A lysine in one of the target's surface loops was the landmark of this site, with the starting nanobody laying tyrosine rings against it and meeting it with a hydrogen bond from an asparagine. Elsewhere the site offered exposed leucines, a helix bearing glutamates, and a pair of arginines. The target was the ribosomal protein S18 acetylase RimI from Actinopolymorpha, or possibly one domain of it.

Target sequence: MRVVIHVRRYQASDRPQIRTLHDRVWPPWHKGPEPPGWFTDLERIEECYLAFWVAVEERDGSEVLVGMVGADLPGADVPPHLVEGRAKLAHLSRMRIAPECRRQGVGARLCGTLVDWAAANELEAVVTNTPSNNPPARSLYRKVGFTEVGTTVVGPAELMWFDLPFQGGVRTL

Starting nanobody: QVQLQESGGGLVQAGGSLRLSCAVSGITFSRYFMYWYRQAPGKQRELVAIITPDRNTYYADSAKGRFTISRDNTKNTVYLQMDNLKPEDTAVYYCNALRQDDNYWGQGTQVTVSS

Structure prediction before any mutation:
């Protein structure tokens, strides 16, 4: 295995491959067109994200996008207790890893890069979530320094929330 | 060279209004997330408001309903309209621009609200 995967900032030219990766790893087969507005943020990354990263692999003289992660502002779905009283924080979102590149540390490198960026830019915390029944994602977030802080229910799904403060203590739900 | 220059602060009586401006040069202003913060003596810096490149706005609880953040991308300026001011709004107000690896701060403008 001589292929090197590296993490870099998103560039506008990455958008077609970002869409491709999202479609490969996002949820089950859906009859009909994608519902309007579900993932328009991936078409407007410069406007929606404080910062965005990709993991790329060199193949045949070209870069192949094998991972992504973004730092955006907390939306309305983020529990208010994680947001209130924090001067600057980011929400880690759109974490995607190509199946063939899993268990090679790509997720930890993407998350670690985002966390380092947040610390360097004086953010007070990073927050994120994943379904409670997703052990690989939960293990990844704990490994990079997040604390599981409680759950919320959205439709049929239960979401585990994570907090990574740089100032103050962990906020439990 | 990047510069963020706040203005519009001053002394005002409780119940009054002020409009702060932050003029920005040396960057592509329209691409930046713009923040207003404040810091009173002996207190930690706290968020007041955020405006995104798309003009979506976010407010701290202390500011909701009284303060309005806006931006004019043709003048490279972000504003904070402050109404119904209270003595506890007394602070130095700072603007901040954040995008990717770029994190720029202004030097602040003093707002003093007398009772």
């Amino acid at each position: 295995m001589r292929v090197v995967i590296h993490v870099r900032r998103y560039q506008a030219s990455d958008r077609p491959q970002i869409r491709t990766l999202h479609d490969r790893v996002w949820p089950p087969w859906h009859k009909g067109p994608e519902p309007p507005g579900w993932f328009t943020d991936l078409e407007r990354i410069e406007e929606c994200y404080l910062a965005f990263w990709v993991a790329v692999e060199e193949r045949d003289g070209s870069e192949v996008l094998v991972g992504m992660v973004g730092a955006d502002l907390p939306g309305a779905d983020v529990p208010p207790h994680l947001v209130e009283g924090r001067a600057k924080l980011a929400h880690l979102s759109r974490m995607r890893i190509a199946p063939e590149c899993r268990r090679q540390g790509v997720g930890a490198r993407l998350c670690g890069t985002l966390v380092d960026w947040a610390a360097a830019n004086e953010l007070e915390a990073v927050v994120t979530n994943t379904p409670s029944n997703n052990p690989p994602a939960r293990s990844l977030y704990r490994k990079v320094g997040f604390t599981e802080v409680g759950t919320t229910v959205v439709g049929p799904a239960e979401l585990m929330w994570f907090d990574l403060p740089f100032q103050g203590g962990v906020r439990t739900l | 060279q990047v510069q963020l220059q706040e203005s519009g602060g001053g002394l005002v009586q409780a119940g009054g209004s002020l409009r702060l401006s932050c003029a920005v040069s040396g960057i592509t202003f329209s691409r930046y997330f713009m923040y207003w913060y404040r810091q009173a003596p002996g207190k930690q810096r706290e968020l007041v408001a955020i405006i995104t490149p798309d003009r979506n706005t976010y407010y701290a609880d202390s500011a909701k309903g009284r303060f309005t953040i806006s931006r004019d991308n043709t003048k490279n300026t972000v504003y904070l309209q402050m109404d119904n001011l209270k003595p506890e709004d007394t602070a130095v107000y700072y603007c901040n621009a954040l995008r990717q690896d770029d994190n720029y701060w202004g030097q602040g403008t003093q707002v003093t609200v007398s009772s």

Every structure and outcome here came from computational prediction, not from an assay. Residues are numbered sequentially along each chain, rather than by an antibody scheme. Each candidate was made from the running best, initially the starting nanobody, and compared with it.

## Candidate 1: Asp101→Gly

The binder's Asp101, in CDR3, formed a salt bridge with target Arg9. Set against the running best, the Asp101→Gly variant was predicted to bind far more weakly. It could not be placed reliably on the target, so its contacts were unknown. Glycine removes the negative charge and loosens the backbone, and either could have contributed.

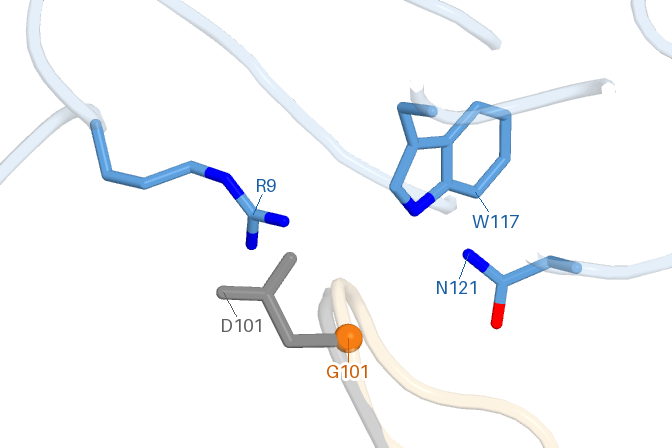
Asp101→Gly, with the old side chain in gray, the new residue in orange, and target Arg9, Trp117 and Asn121 in blue. In every panel, a dashed line is a polar contact in that particular model; only those that persist from model to model count as bonds in the text.

## Candidate 2: Phe33→Leu

In the binder's CDR1, Phe33 rested against target Tyr49, Leu50 and Leu73, a largely hydrophobic patch. With Phe33→Leu in place, computed binding fell far below the running best, and no dependable arrangement of the complex emerged. Leucine is also hydrophobic, which suggested that the size or flatness of the ring mattered too.

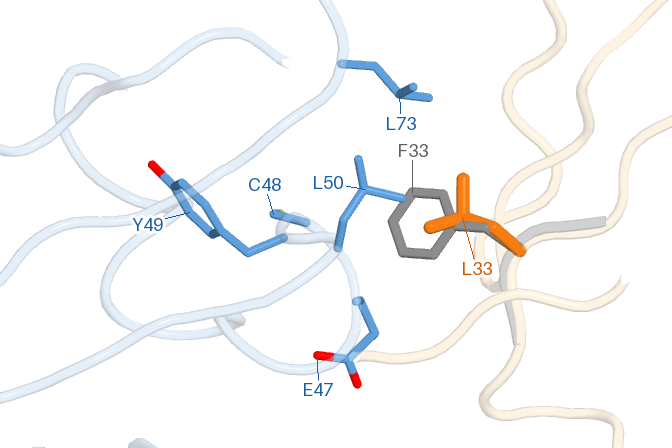
Phe33→Leu, overlaid on the earlier design's pose, with target Tyr49, Leu50 and Leu73.

## Candidate 3: Pro53→Thr

Pro53, in the binder's CDR2, lay against target Glu47. Swapped into the running best, Pro53→Thr severely impaired predicted binding and left the nanobody's position uncertain. Proline restricts its own backbone, so threonine may have relaxed a turn that also presented the neighboring Asp54 to target Arg44.

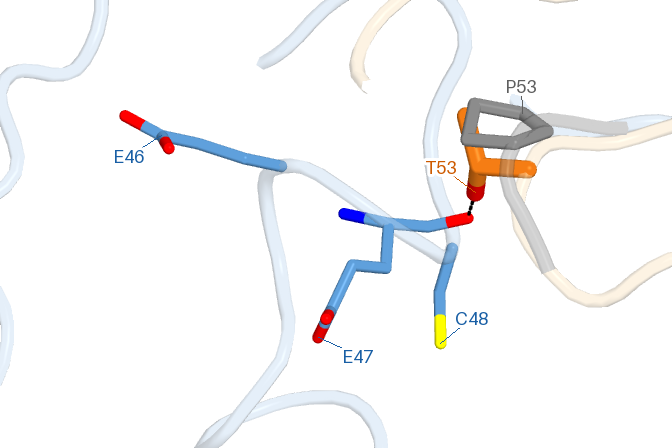
Pro53→Thr beside target Glu46, Glu47 and Cys48.

## Candidate 4: Phe33→Val

This substitution put a short, branched side chain where the binder's Phe33 met target Tyr49, Leu50 and Leu73. The variant was expected to bind much more weakly than the running best. No trustworthy complex was available to inspect, but valine, like leucine, probably covered too little of the patch.

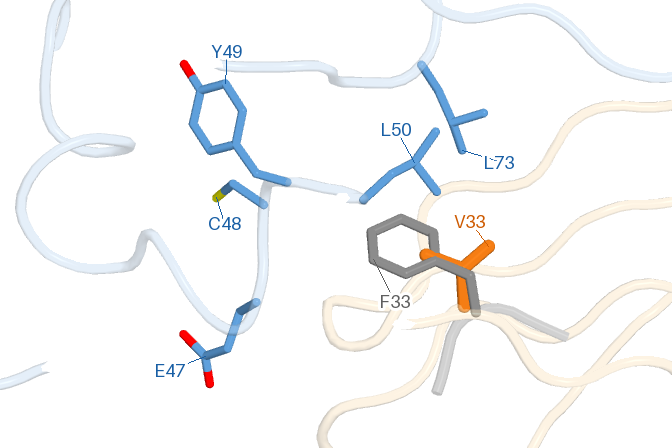
Phe33→Val near target Tyr49, Leu50 and Leu73.

## Candidate 5: Leu98→Val

The binder's Leu98, in CDR3, sat against target Leu50 and Asn121. With valine there, the binder underperformed the running best by a wide predicted margin, and its placement was unresolved. Valine is a carbon shorter and branches closer to the backbone, so it may have failed to reach the target surface.

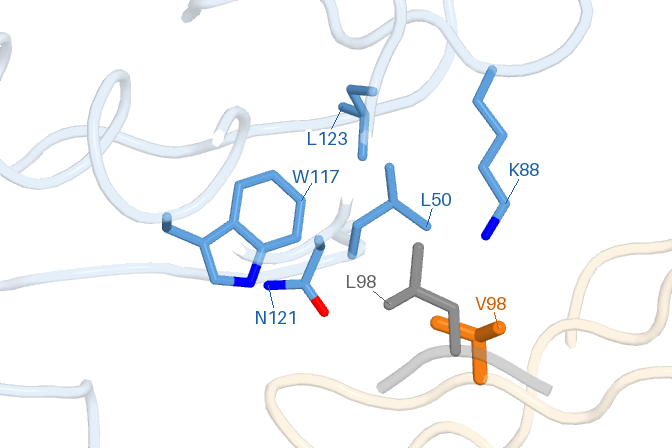
Leu98→Val among target Leu50, Lys88, Trp117, Asn121 and Leu123.

## Candidate 6: Thr52→Val

Thr52, in the binder's CDR2, only grazed target Leu73. Introducing Thr52→Val, which trades a hydroxyl for a methyl group, impaired modelled binding. The variant had no reliable binding geometry, and so faint an original contact did not explain the loss. The hydroxyl may have helped support the binder's own loop.

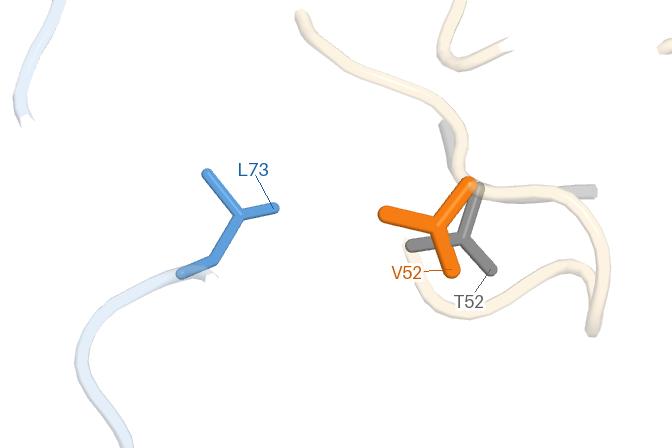
Thr52→Val next to target Leu73.

## Candidate 7: Arg99→Lys

The binder's Arg99, in CDR3, made only glancing contact with target Leu50. Compared with the running best, the Arg99→Lys variant was predicted to bind more tightly, and it was carried forward.

Lys99 hydrogen-bonded to the backbone of target Glu46 and Tyr49 and leaned on Glu46. Next door, the binder's Gln100 exchanged its hydrogen bond to target Arg9 for a packing contact and gained a hydrogen bond to the backbone of target Phe52. Since the charge was unchanged, geometry was the likely reason: lysine's compact ammonium group may fit among backbone carbonyls where arginine's broad tip did not.

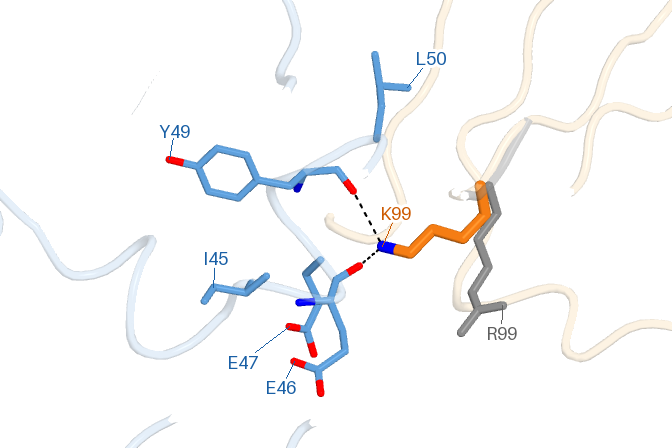
Arg99→Lys with target Glu46, Tyr49 and Leu50.

## Candidate 8: Lys99→Pro

Proline replaced the binder's newly installed Lys99, which bonded to the backbone of target Glu46 and Tyr49. With this substitution, predicted binding dropped far below the running best, and the complex was poorly defined. Proline cannot donate hydrogen bonds, and its ring may also have forced CDR3 out of shape.

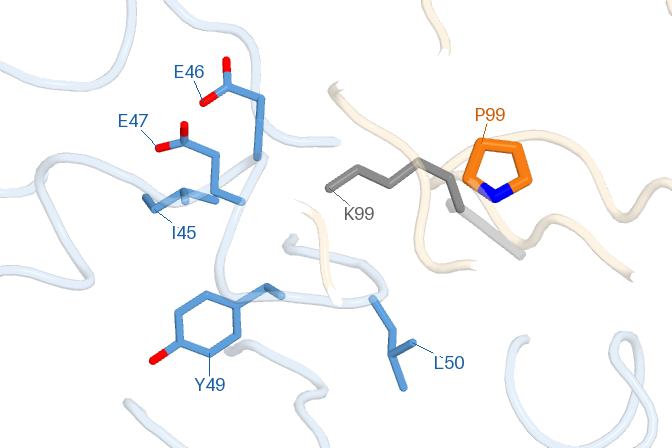
Lys99→Pro with target Glu46, Tyr49 and Leu50.

## Candidate 9: Pro53→Tyr

Here a large aromatic residue replaced the binder's Pro53, which touched target Glu47. In the running best, Pro53→Tyr sharply reduced computed binding, leaving no credible placement. Threonine and tyrosine differ greatly in size, so their shared result pointed toward the loss of proline itself, although tyrosine could also have crowded the target helix.

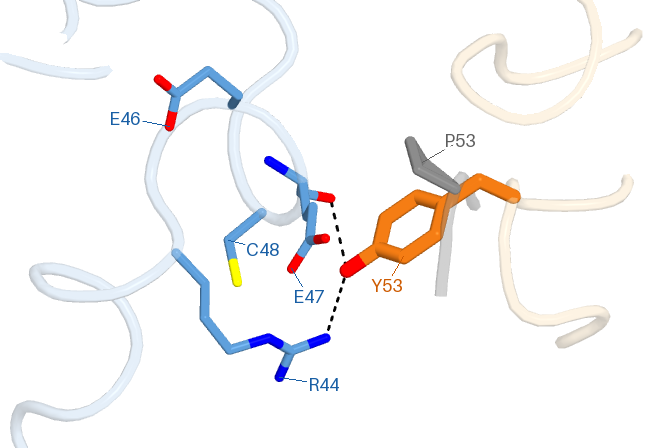
Pro53→Tyr near target Arg44, Glu46, Glu47 and Cys48.

## Candidate 10: Asn103→Phe

In the running best, Asn103 of CDR3 hydrogen-bonded to both the backbone and the side chain of target Asn121. The Asn103→Phe variant was predicted to bind far less tightly, and its contacts could not be assigned. A phenyl ring lacks the amide's hydrogen-bonding groups and needs more room, probably a poor match for this polar spot.

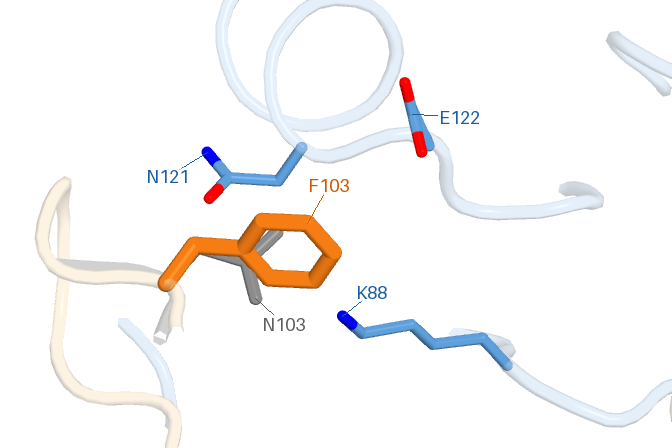
Asn103→Phe beside target Lys88, Asn121 and Glu122.

## Candidate 11: Phe33→Trp

The binder's Phe33 at this stage contacted target Cys48 as well as Tyr49, Leu50 and Leu73. With tryptophan in its place, the binder fell far short of the running best in modelled affinity. Its orientation on the target was uncertain. Taken with the leucine and valine results, this suggested a closely fitted space that tolerated neither a smaller side chain nor a double ring.

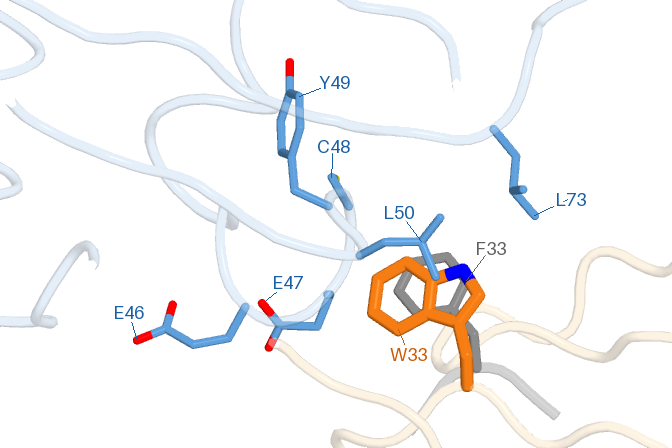
Phe33→Trp with target Cys48, Tyr49, Leu50 and Leu73.

## Candidate 12: Leu98→Phe

The binder's Leu98 now lay against target Leu50, Trp117 and Asn121. Swapped into the running best, Leu98→Phe boosted predicted binding and was kept alongside Lys99.

Phe98 retained those neighbors and also reached target Lys88 and Leu123, while the binder's Asn103 gained a hydrogen bond to that lysine. Some contacts lapsed: binder Lys99 no longer leaned on target Glu46, and binder Gln100 lost its contacts with target Arg9 and Phe52. Fuller packing apparently outweighed these losses, consistent with the progression from valine through leucine to phenylalanine.

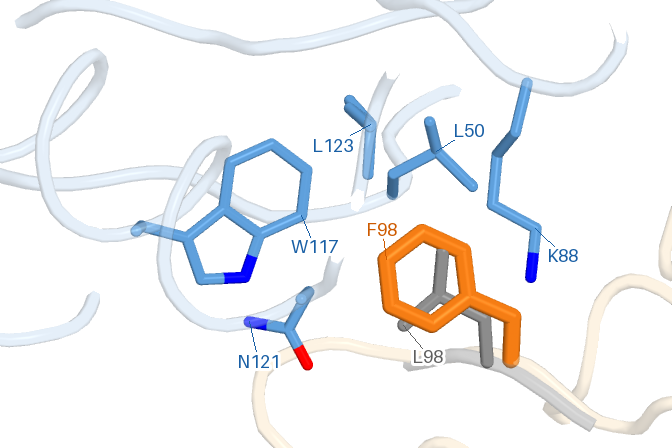
Leu98→Phe among target Leu50, Lys88, Trp117, Asn121 and Leu123.

## Candidate 13: Phe33→Tyr

This substitution added a hydroxyl to the binder's ring facing target Tyr49, Leu50 and Leu73. Relative to the running best, the variant was computed to bind more weakly.

Tyr33 preserved the packing and added hydrogen bonds to the backbone of target Cys48 and Tyr49, so the contacts alone did not explain the result. Burying a hydroxyl means stripping water from it, a cost that the new bonds may not have repaid.

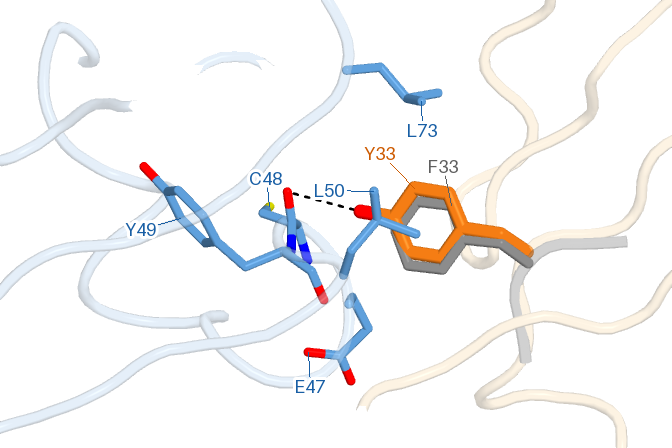
Phe33→Tyr with target Cys48, Tyr49, Leu50 and Leu73.

## Candidate 14: Gln100→Asp

The binder's Gln100, in CDR3, used its backbone to hydrogen-bond with target Trp117 and with the backbone of target Leu50. With Gln100→Asp in place, the binder outperformed the running best in predicted binding and succeeded it.

Asp100 kept those bonds and formed a salt bridge with target Arg9, which also paired with the binder's Asp101. The gain probably came from giving an underused side chain a charge complementary to the nearby arginine, without disturbing the backbone.

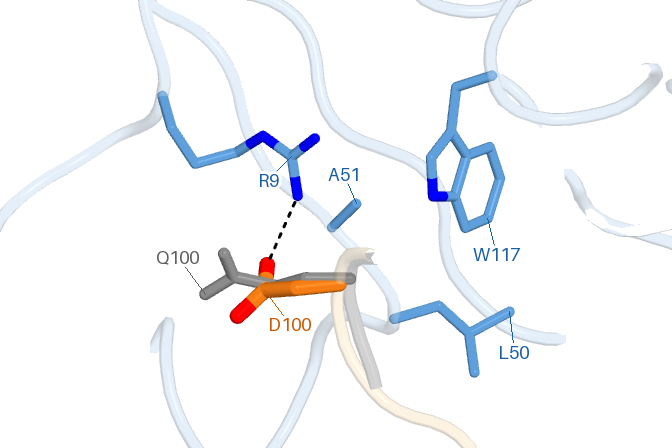
Gln100→Asp with target Arg9, Leu50, Ala51 and Trp117.

## Candidate 15: Tyr58→His

Tyr58, in the binder's CDR2, rested on target Leu73. Introducing Tyr58→His left expected binding about the same, and the running best kept its tyrosine. His58 touched the same leucine, suggesting that a smaller ring was enough and that the tyrosine hydroxyl contributed little.

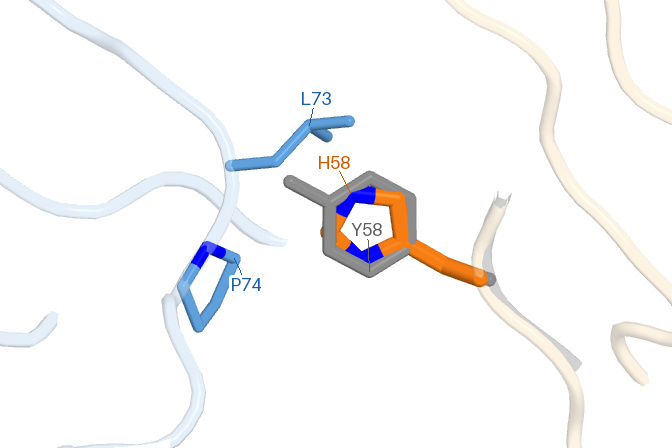
Tyr58→His beside target Leu73 and Pro74.

## Candidate 16: Lys99→Tyr

Tyrosine replaced the binder's Lys99, still hydrogen-bonded to the backbone of target Glu46 and Tyr49. Against the running best, this variant was predicted to bind more weakly and was set aside.

Tyr99 merely brushed target Glu46, Tyr49 and Leu50, and the binder's Asn103 lost its bond to the backbone of target Asn121. Like arginine, tyrosine seemed unable to position a hydrogen-bond donor where lysine could.

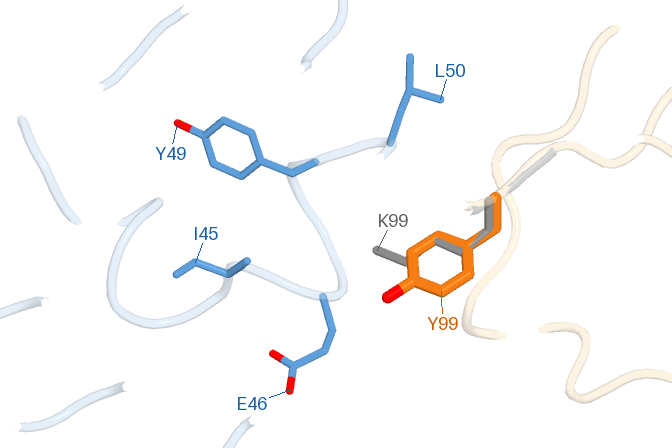
Lys99→Tyr with target Ile45, Glu46, Tyr49 and Leu50.

## The resulting design

The best design overall carried Leu98→Phe + Arg99→Lys + Gln100→Asp, consecutive substitutions in CDR3. It was predicted to bind far better than the starting nanobody, and its interface was modelled with confidence.

Final nanobody: QVQLQESGGGLVQAGGSLRLSCAVSGITFSRYFMYWYRQAPGKQRELVAIITPDRNTYYADSAKGRFTISRDNTKNTVYLQMDNLKPEDTAVYYCNAFKDDDNYWGQGTQVTVSS

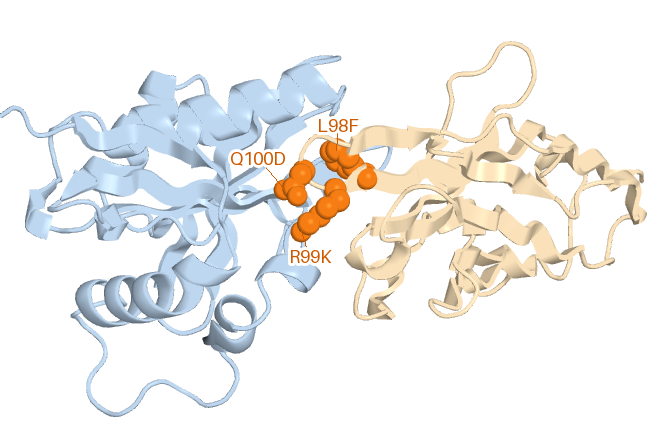
The whole final complex, with the target in pale blue, the binder in pale orange, and side chains that differ from the start as orange spheres.

## What this target wants from a binder

The predictions favored a CDR3 with a distinct job at each contact position. Binder position 98 did best with a large hydrophobic ring among target Leu50, Lys88, Trp117 and Leu123. Position 99 favored lysine, reaching the target backbone at Glu46 and Tyr49. Aspartates at binder positions 100 and 101 complemented target Arg9, and a small amide at 103 suited target Asn121 and Lys88.

Outside CDR3, the predictions favored keeping the binder's Phe33 on the hydrophobic patch and Pro53 beside target Glu47, while binder position 58 accepted tyrosine or histidine. The binder's Tyr35, Tyr37 and Asn96 around target Lys88, and its Asp54 opposite target Arg44, were never varied, so their importance remained untested.

The substitutions to avoid, by these predictions, were those that resized the binder's Phe33 or added a hydroxyl to it, shortened residue 98, replaced Pro53 or Lys99, or removed the polar groups of Thr52, Asp101 or Asn103.